Side-chain replacements in a minibinder against an NTF2 family protein

The target was a nuclear transport factor 2 (NTF2) family protein from Bacteroidota.

Target sequence: MDKRAIAEAFSTGNFEPCLPYVTQETIWNTPGEQYLTGKGEIEAFCRTIAAYFASVTTDFRQLGVIEDDSGVAINGTAEFIRDGQLVSRASSCDVYRFDESNRIISIHSYCITERETPMSKKQPA

Starting binder sequence: SKKEKARRLLRLIRELKRLVKKEDKAAREMLDVIAEQLKLVLEEGKLGSLNAAEAYFRFYDKVQEDPSREVLEKMEEIRRVIAQ

All structures and effects on binding were computed, not measured.

Trial 1 introduced Ser49Phe + Ala52Leu into the binder's third helix, where Ser49 grazed target Glu41 and Ala52 rested against it. The result was a large predicted loss relative to the parent sequence, meaning the best design so far. No reliable complex emerged, perhaps because there was too little room beside Glu41.

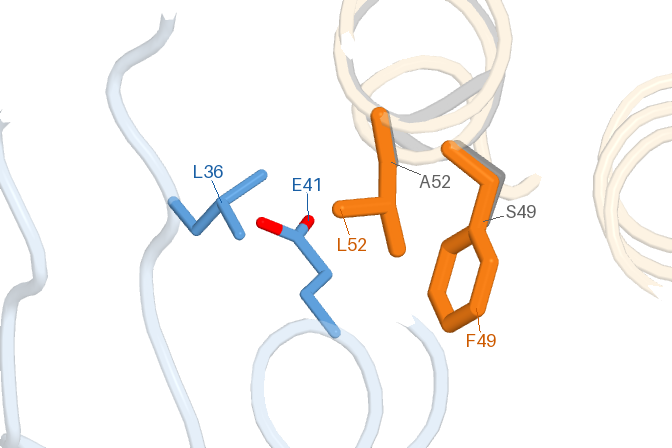
Ser49Phe + Ala52Leu overlaid on the parent's pose near target Leu36 and Glu41, with old side chains gray, new ones orange and target residues blue. These views use one predicted model apiece and draw its polar contacts as dashes; the discussion ignores those that don't recur across predictions.

In trial 2, Val63Phe replaced a binder valine that lay against target Tyr52. The predicted effect was strongly negative, and the binder could not be placed with confidence. Aromatic rings can pack well together, but this site may have suited only a compact side chain.

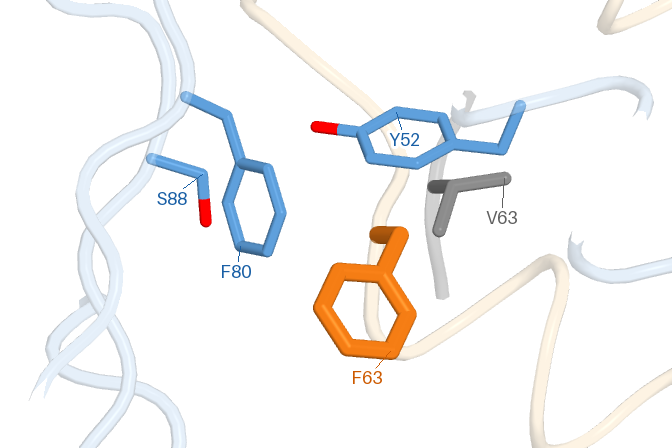
Val63Phe with target Tyr52, Phe80 and Ser88.

Trial 3 combined Ala52Trp + Glu65Met. Binder Ala52 touched target Glu41, while Glu65, in a loop, formed a salt bridge with target Arg82 and contacted Val87. The pair was computed to be highly unfavorable and gave no dependable binding mode. Crowding by tryptophan and removal of the charge pair were both plausible causes.

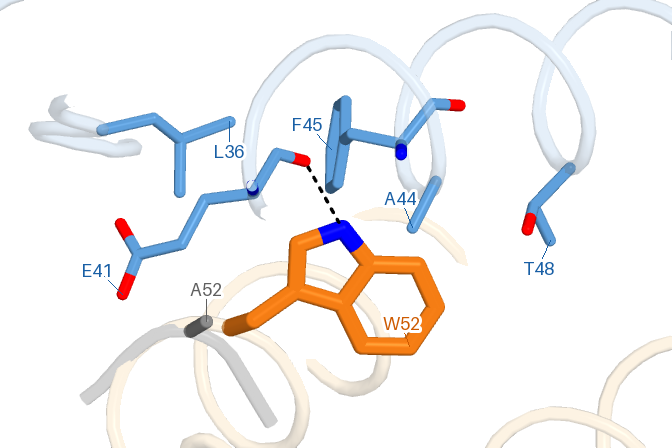
Ala52Trp with target Leu36, Glu41 and Phe45.

Ala26Val + Arg58Asn followed in trial 4. Binder Ala26 lightly touched target Ala51, Tyr52 and Ser55, and Arg58 hydrogen-bonded to the backbone of target Glu33. A predicted loss resulted, with the binder's position uncertain. Asparagine may have been too short to reach that backbone, or valine too bulky for its site.

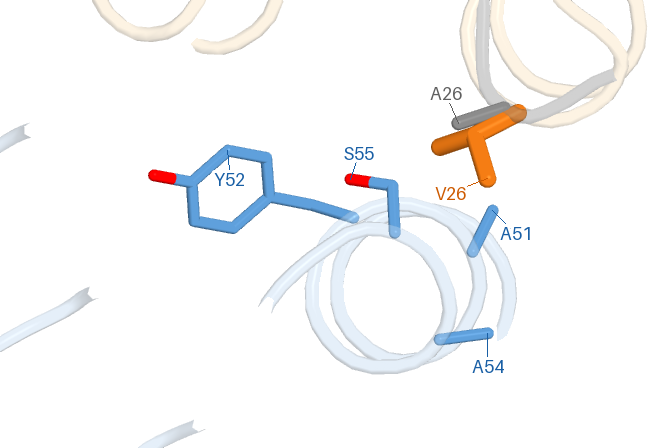
Ala26Val overlaid on the parent's pose near target Ala51, Tyr52 and Ser55.

Trial 5 tested Gln37Phe + Ala55Asn. Binder Gln37 brushed target Ala44, and Ala55 sat against target Gln34. The predicted effect was sharply negative, and no convincing complex formed. Both replacements added bulk, and asparagine also favors helices less than alanine does, so several explanations remained open.

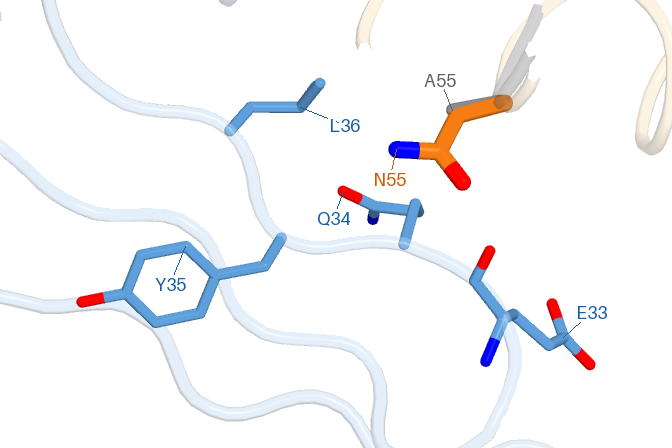
Ala55Asn overlaid on the parent's pose near target Gln34 and Tyr35.

In trial 6, Val33Ala + Asn51His altered a binder valine that contacted target Ala44 and Arg47 and an asparagine with no consistent partner. The combination was computed to be unfavorable. His51 hydrogen-bonded to the backbone of target Tyr35, but Ala33 only skimmed target Thr48. Binder Glu36 also lost its salt bridge to target Arg47, and binder Tyr56 its contact with target Leu36. These losses apparently outweighed the new bond.

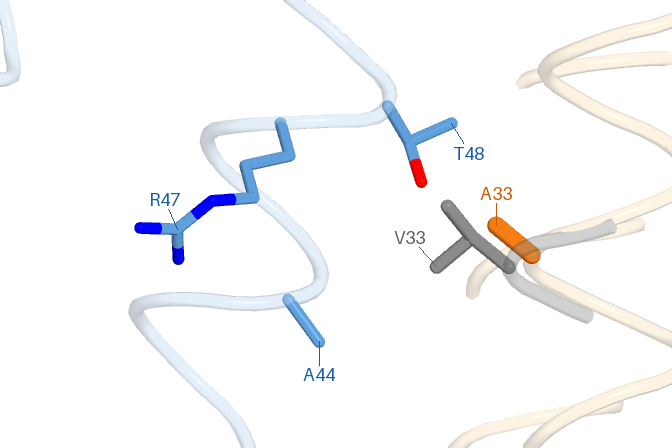
Val33Ala with target Ala44, Arg47 and Thr48.

Trial 7 made Phe59Glu + Glu65Leu. Binder Phe59 nestled among target Phe45, Thr48, Ile49 and Tyr52, and Glu65 engaged target Arg82 and Val87. The predicted loss was large, leaving no trustworthy pose. Burying a carboxylate in a mostly nonpolar patch was probably costly, although the salt bridge was sacrificed too.

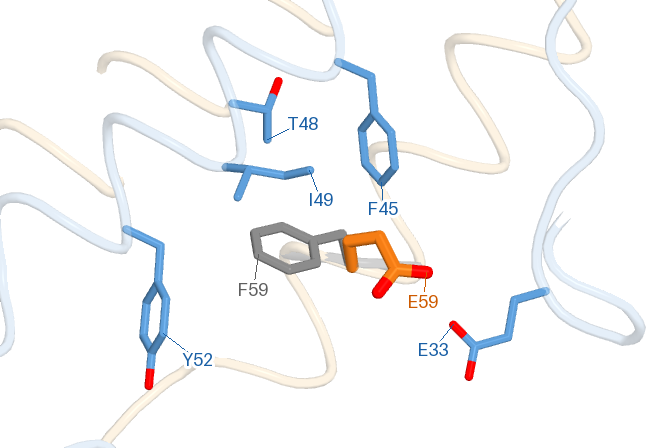
Phe59Glu overlaid on the parent's pose near target Phe45, Ile49 and Tyr52.

Trial 8 returned to the binder valine beside target Tyr52 with Val63Tyr. This was computed to be very unfavorable, and the placement was unresolved. Tyrosine fared like phenylalanine, suggesting that the shared bulky ring was the difficulty.

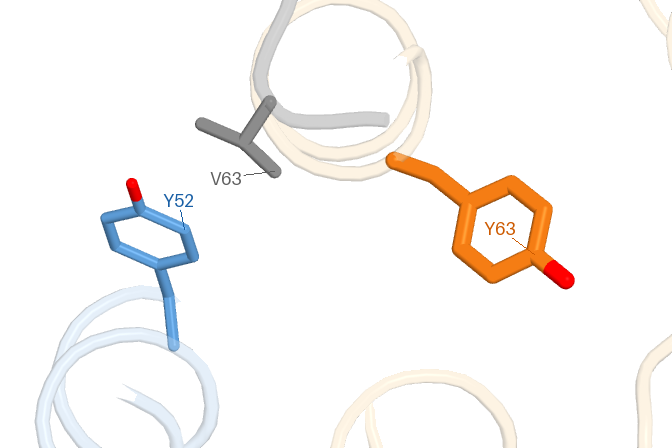
Val63Tyr overlaid on the parent's pose near target Tyr52.

Trial 9 examined Val71Ile in the binder's fourth helix, where valine made no persistent contact with the target. A large predicted gain made this variant the parent sequence. Ile71 made no such contact either, so the interface offered no explanation. Its extra carbon may have improved packing within the binder.

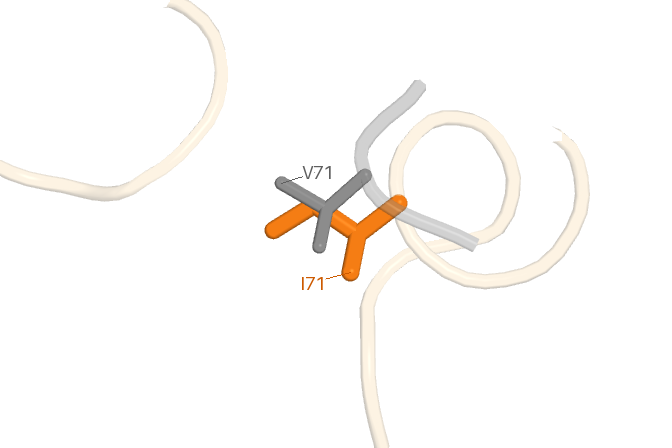
Val71Ile, with no target residue near enough to be drawn.

Trial 10 paired Tyr56Gln + Phe59Glu. Binder Tyr56 lay against target Leu36, Ala44 and Phe45 and hydrogen-bonded to the Glu41 backbone, while Phe59 covered the patch from Phe45 to Tyr52. The predicted effect was strongly negative, with no credible docking arrangement. Glu59 had now appeared in two large losses, making it the likelier cause, though Gln56 was not tested alone.

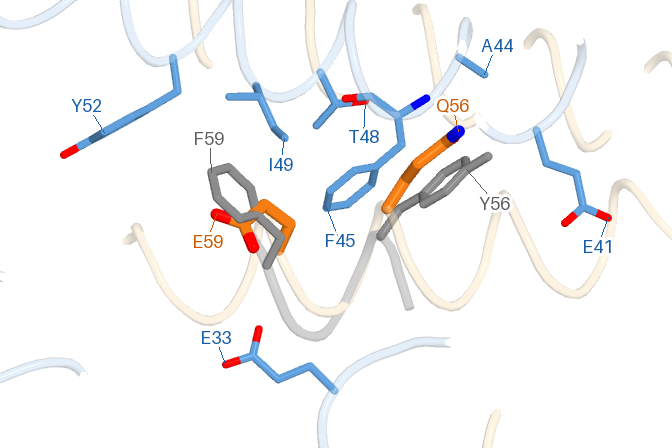
Tyr56Gln + Phe59Glu with target Glu41, Phe45, Ile49 and Tyr52.

In trial 11, Met30Ser + Tyr56Trp changed the binder methionine touching target Thr48 and Tyr52 and the tyrosine beside target Ala44 and Phe45. A large predicted loss followed, and the complex was poorly defined. Serine may have left a nonpolar surface uncovered, or tryptophan may have overfilled its site.

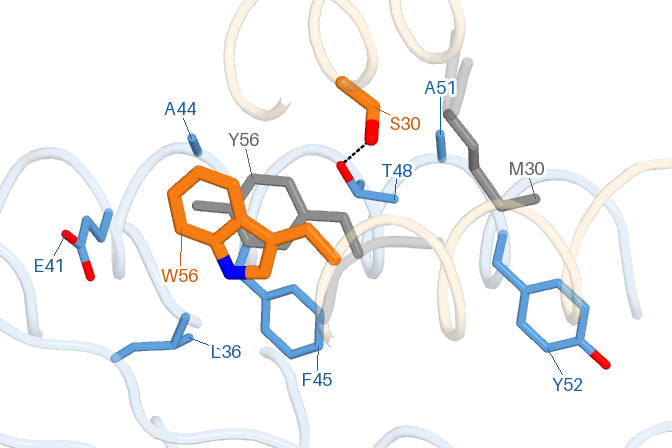
Met30Ser + Tyr56Trp with target Ala44, Phe45, Thr48 and Tyr52.

Trial 12 introduced Glu15Gln + Tyr56Met. Binder Glu15 had no regular target partner, whereas Tyr56 contacted target Leu36, Glu41, Ala44 and Phe45. The pair was computed to be highly favorable, and both replacements entered the parent sequence. Gln15 still lacked a partner, while Met56 lay against target Ala44, Phe45 and Thr48. Binder Val33 shifted from target Ala44 to Thr48, binder Gln37 settled against Ala44, and binder Asn51 hydrogen-bonded to target Glu41. A salt bridge that the parent had formed between binder Glu29 and target Arg47 disappeared. Replacing the rigid ring may have let the helices seat better, but a contribution from Gln15 could not be excluded.

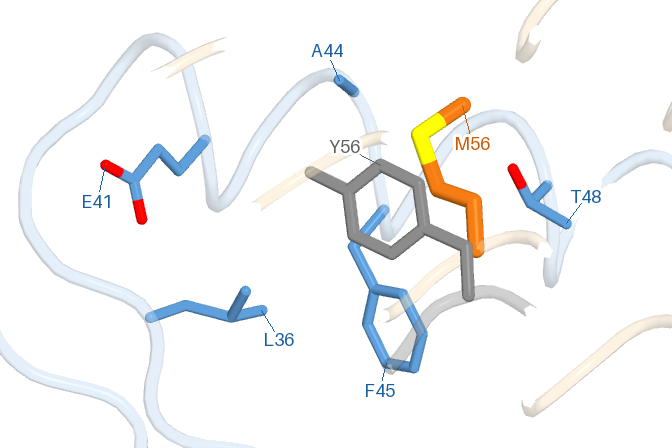
Tyr56Met with target Ala44, Phe45 and Thr48.

Trial 13 tested Ala26Gln, at a binder alanine only just touching target Ala51 and Ser55. The predicted effect was strongly negative. Gln26 made fuller contact with both, but binder Val33 lost touch with target Thr48. The longer side chain may have levered the second helix out of place, consistent with the loss that accompanied Val26.

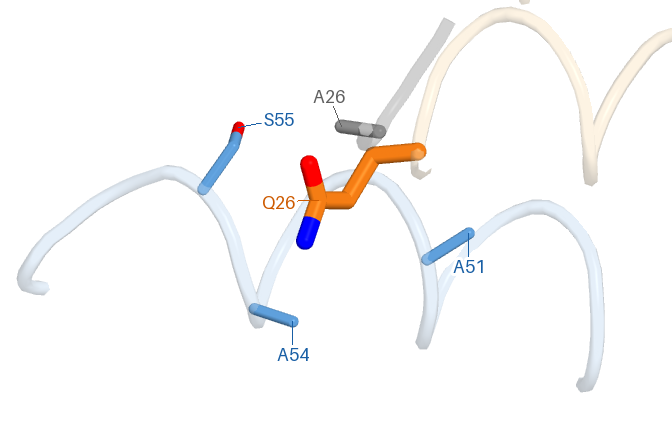
Ala26Gln with target Ala51, Ala54 and Ser55.

In trial 14, Glu36Met + Val63Tyr replaced the binder glutamate paired with target Arg47 and the valine against target Tyr52. The variant showed a large predicted loss and no reliable pose. Tyr63 alone had behaved similarly, so little could be inferred about the salt bridge.

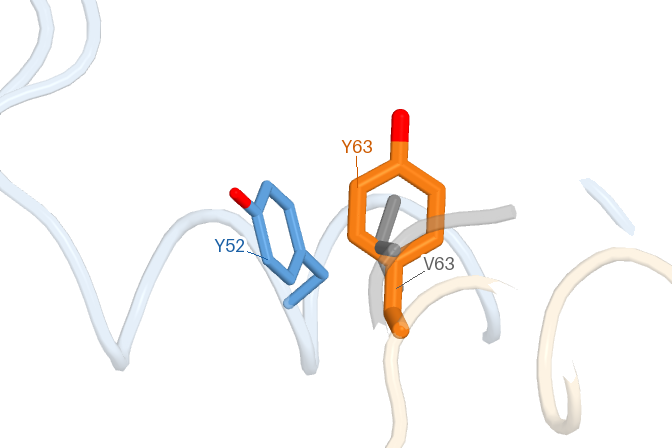
Val63Tyr with target Tyr52.

Trial 15 combined Met56Val + Phe59Arg. Both original binder residues touched target Phe45 and Thr48, with Met56 also reaching Ala44 and Phe59 reaching Ile49 and Tyr52. This was computed to be very unfavorable. Val56 retained Phe45 and Thr48, but Arg59 retained only Phe45, and binder Ala55 parted from target Gln34. Binder Glu29 and Val33 regained target Arg47 and Ala44, respectively. As with glutamate, a charged residue at position 59 seemed a poor substitute for the ring.

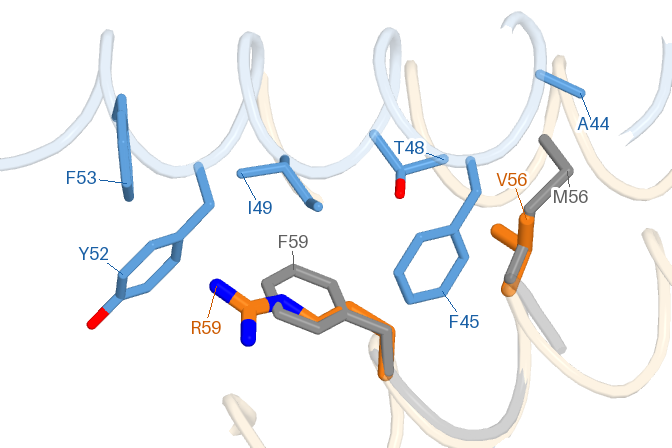
Met56Val + Phe59Arg with target Phe45, Thr48, Ile49 and Tyr52.

Trial 16 made Met56Ser + Asp61Tyr. Binder Met56 contacted target Ala44, Phe45 and Thr48, while Asp61 had no steady partner. The predicted effect was positive, and both were carried into the parent sequence. Ser56 touched and hydrogen-bonded to target Thr48, although binder Val33 lost its contact there. Tyr61 did not engage the target. A small hydroxyl side chain plausibly complemented the threonine, but an indirect benefit from Tyr61 was also possible.

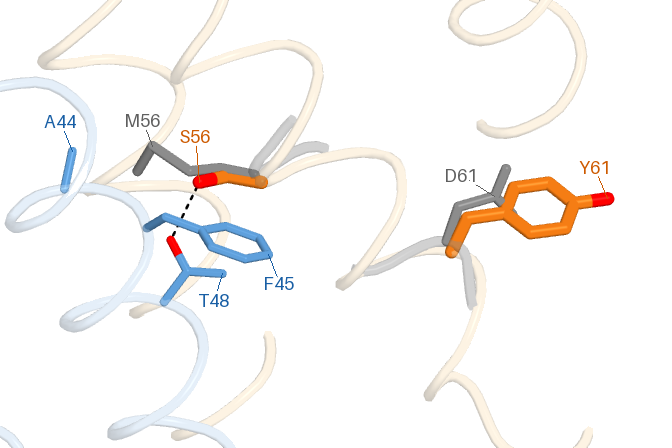
Met56Ser + Asp61Tyr with target Ala44, Phe45 and Thr48.

Trial 17 tested Asn51Asp + Ser56Arg. Binder Asn51 hydrogen-bonded to target Glu41 and the Tyr35 backbone, and Ser56 to target Thr48. The predicted loss was large, and no well-defined complex remained. Aspartate lacked the amide's hydrogen-bond donor and could repel Glu41, while arginine may have been too large for its site.

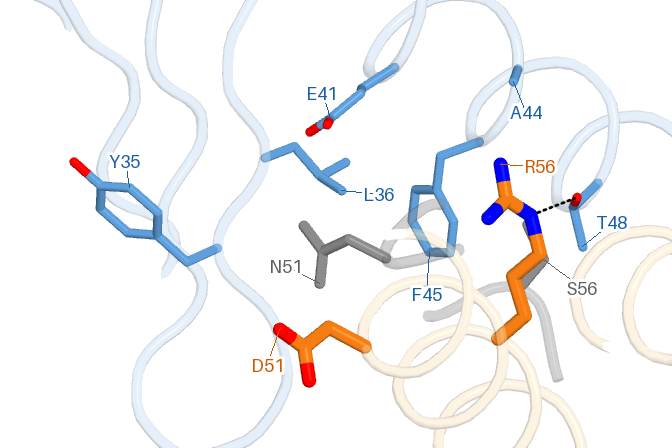
Asn51Asp + Ser56Arg with target Tyr35, Glu41 and Thr48.

The best design overall came from trial 16 and carried Glu15Gln + Tyr56Ser + Asp61Tyr + Val71Ile. It showed a large predicted gain over the starting binder, with a confidently modelled interface.

Final binder sequence: SKKEKARRLLRLIRQLKRLVKKEDKAAREMLDVIAEQLKLVLEEGKLGSLNAAEASFRFYYKVQEDPSREILEKMEEIRRVIAQ

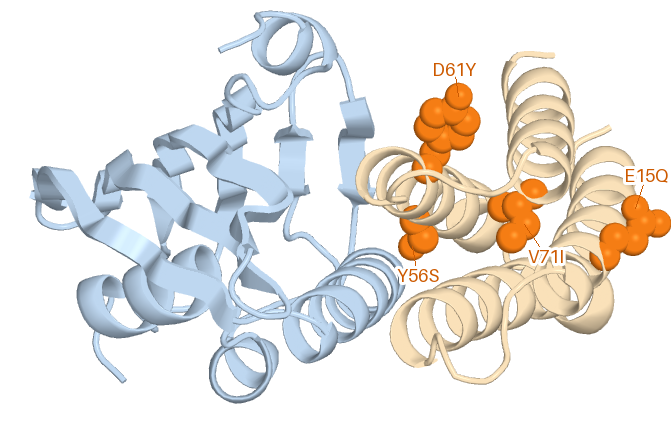
The final complex, with the target pale blue, the binder pale orange and side chains differing from the start as orange spheres.

For this target, the predictions favored a nonpolar center, with binder Phe59 against target Phe45, Thr48, Ile49 and Tyr52, supported by binder Met30 and Val33. They favored compact side chains at binder positions 26 and 63 and, less certainly, alanine at 52 and 55. Position 56 accommodated methionine or a serine bonded to target Thr48. Around this center, the best design paired binder Glu36 with target Arg47, Lys62 with target Glu33 and Glu65 with target Arg82. Binder Asn51 hydrogen-bonded to target Glu41 and the Tyr35 backbone, and binder Arg58 to the target's Glu33 backbone. These polar contacts appeared worth keeping, though none was tested alone.

The predictions disfavored aromatic rings at binder position 63 and glutamine at 26. With less certainty, because the replacements came in pairs, they also disfavored charge at 59, bulk at 52, and tryptophan or arginine at 56. Added contact did not guarantee a predicted gain, and Val71Ile showed that positions away from the interface deserved attention too.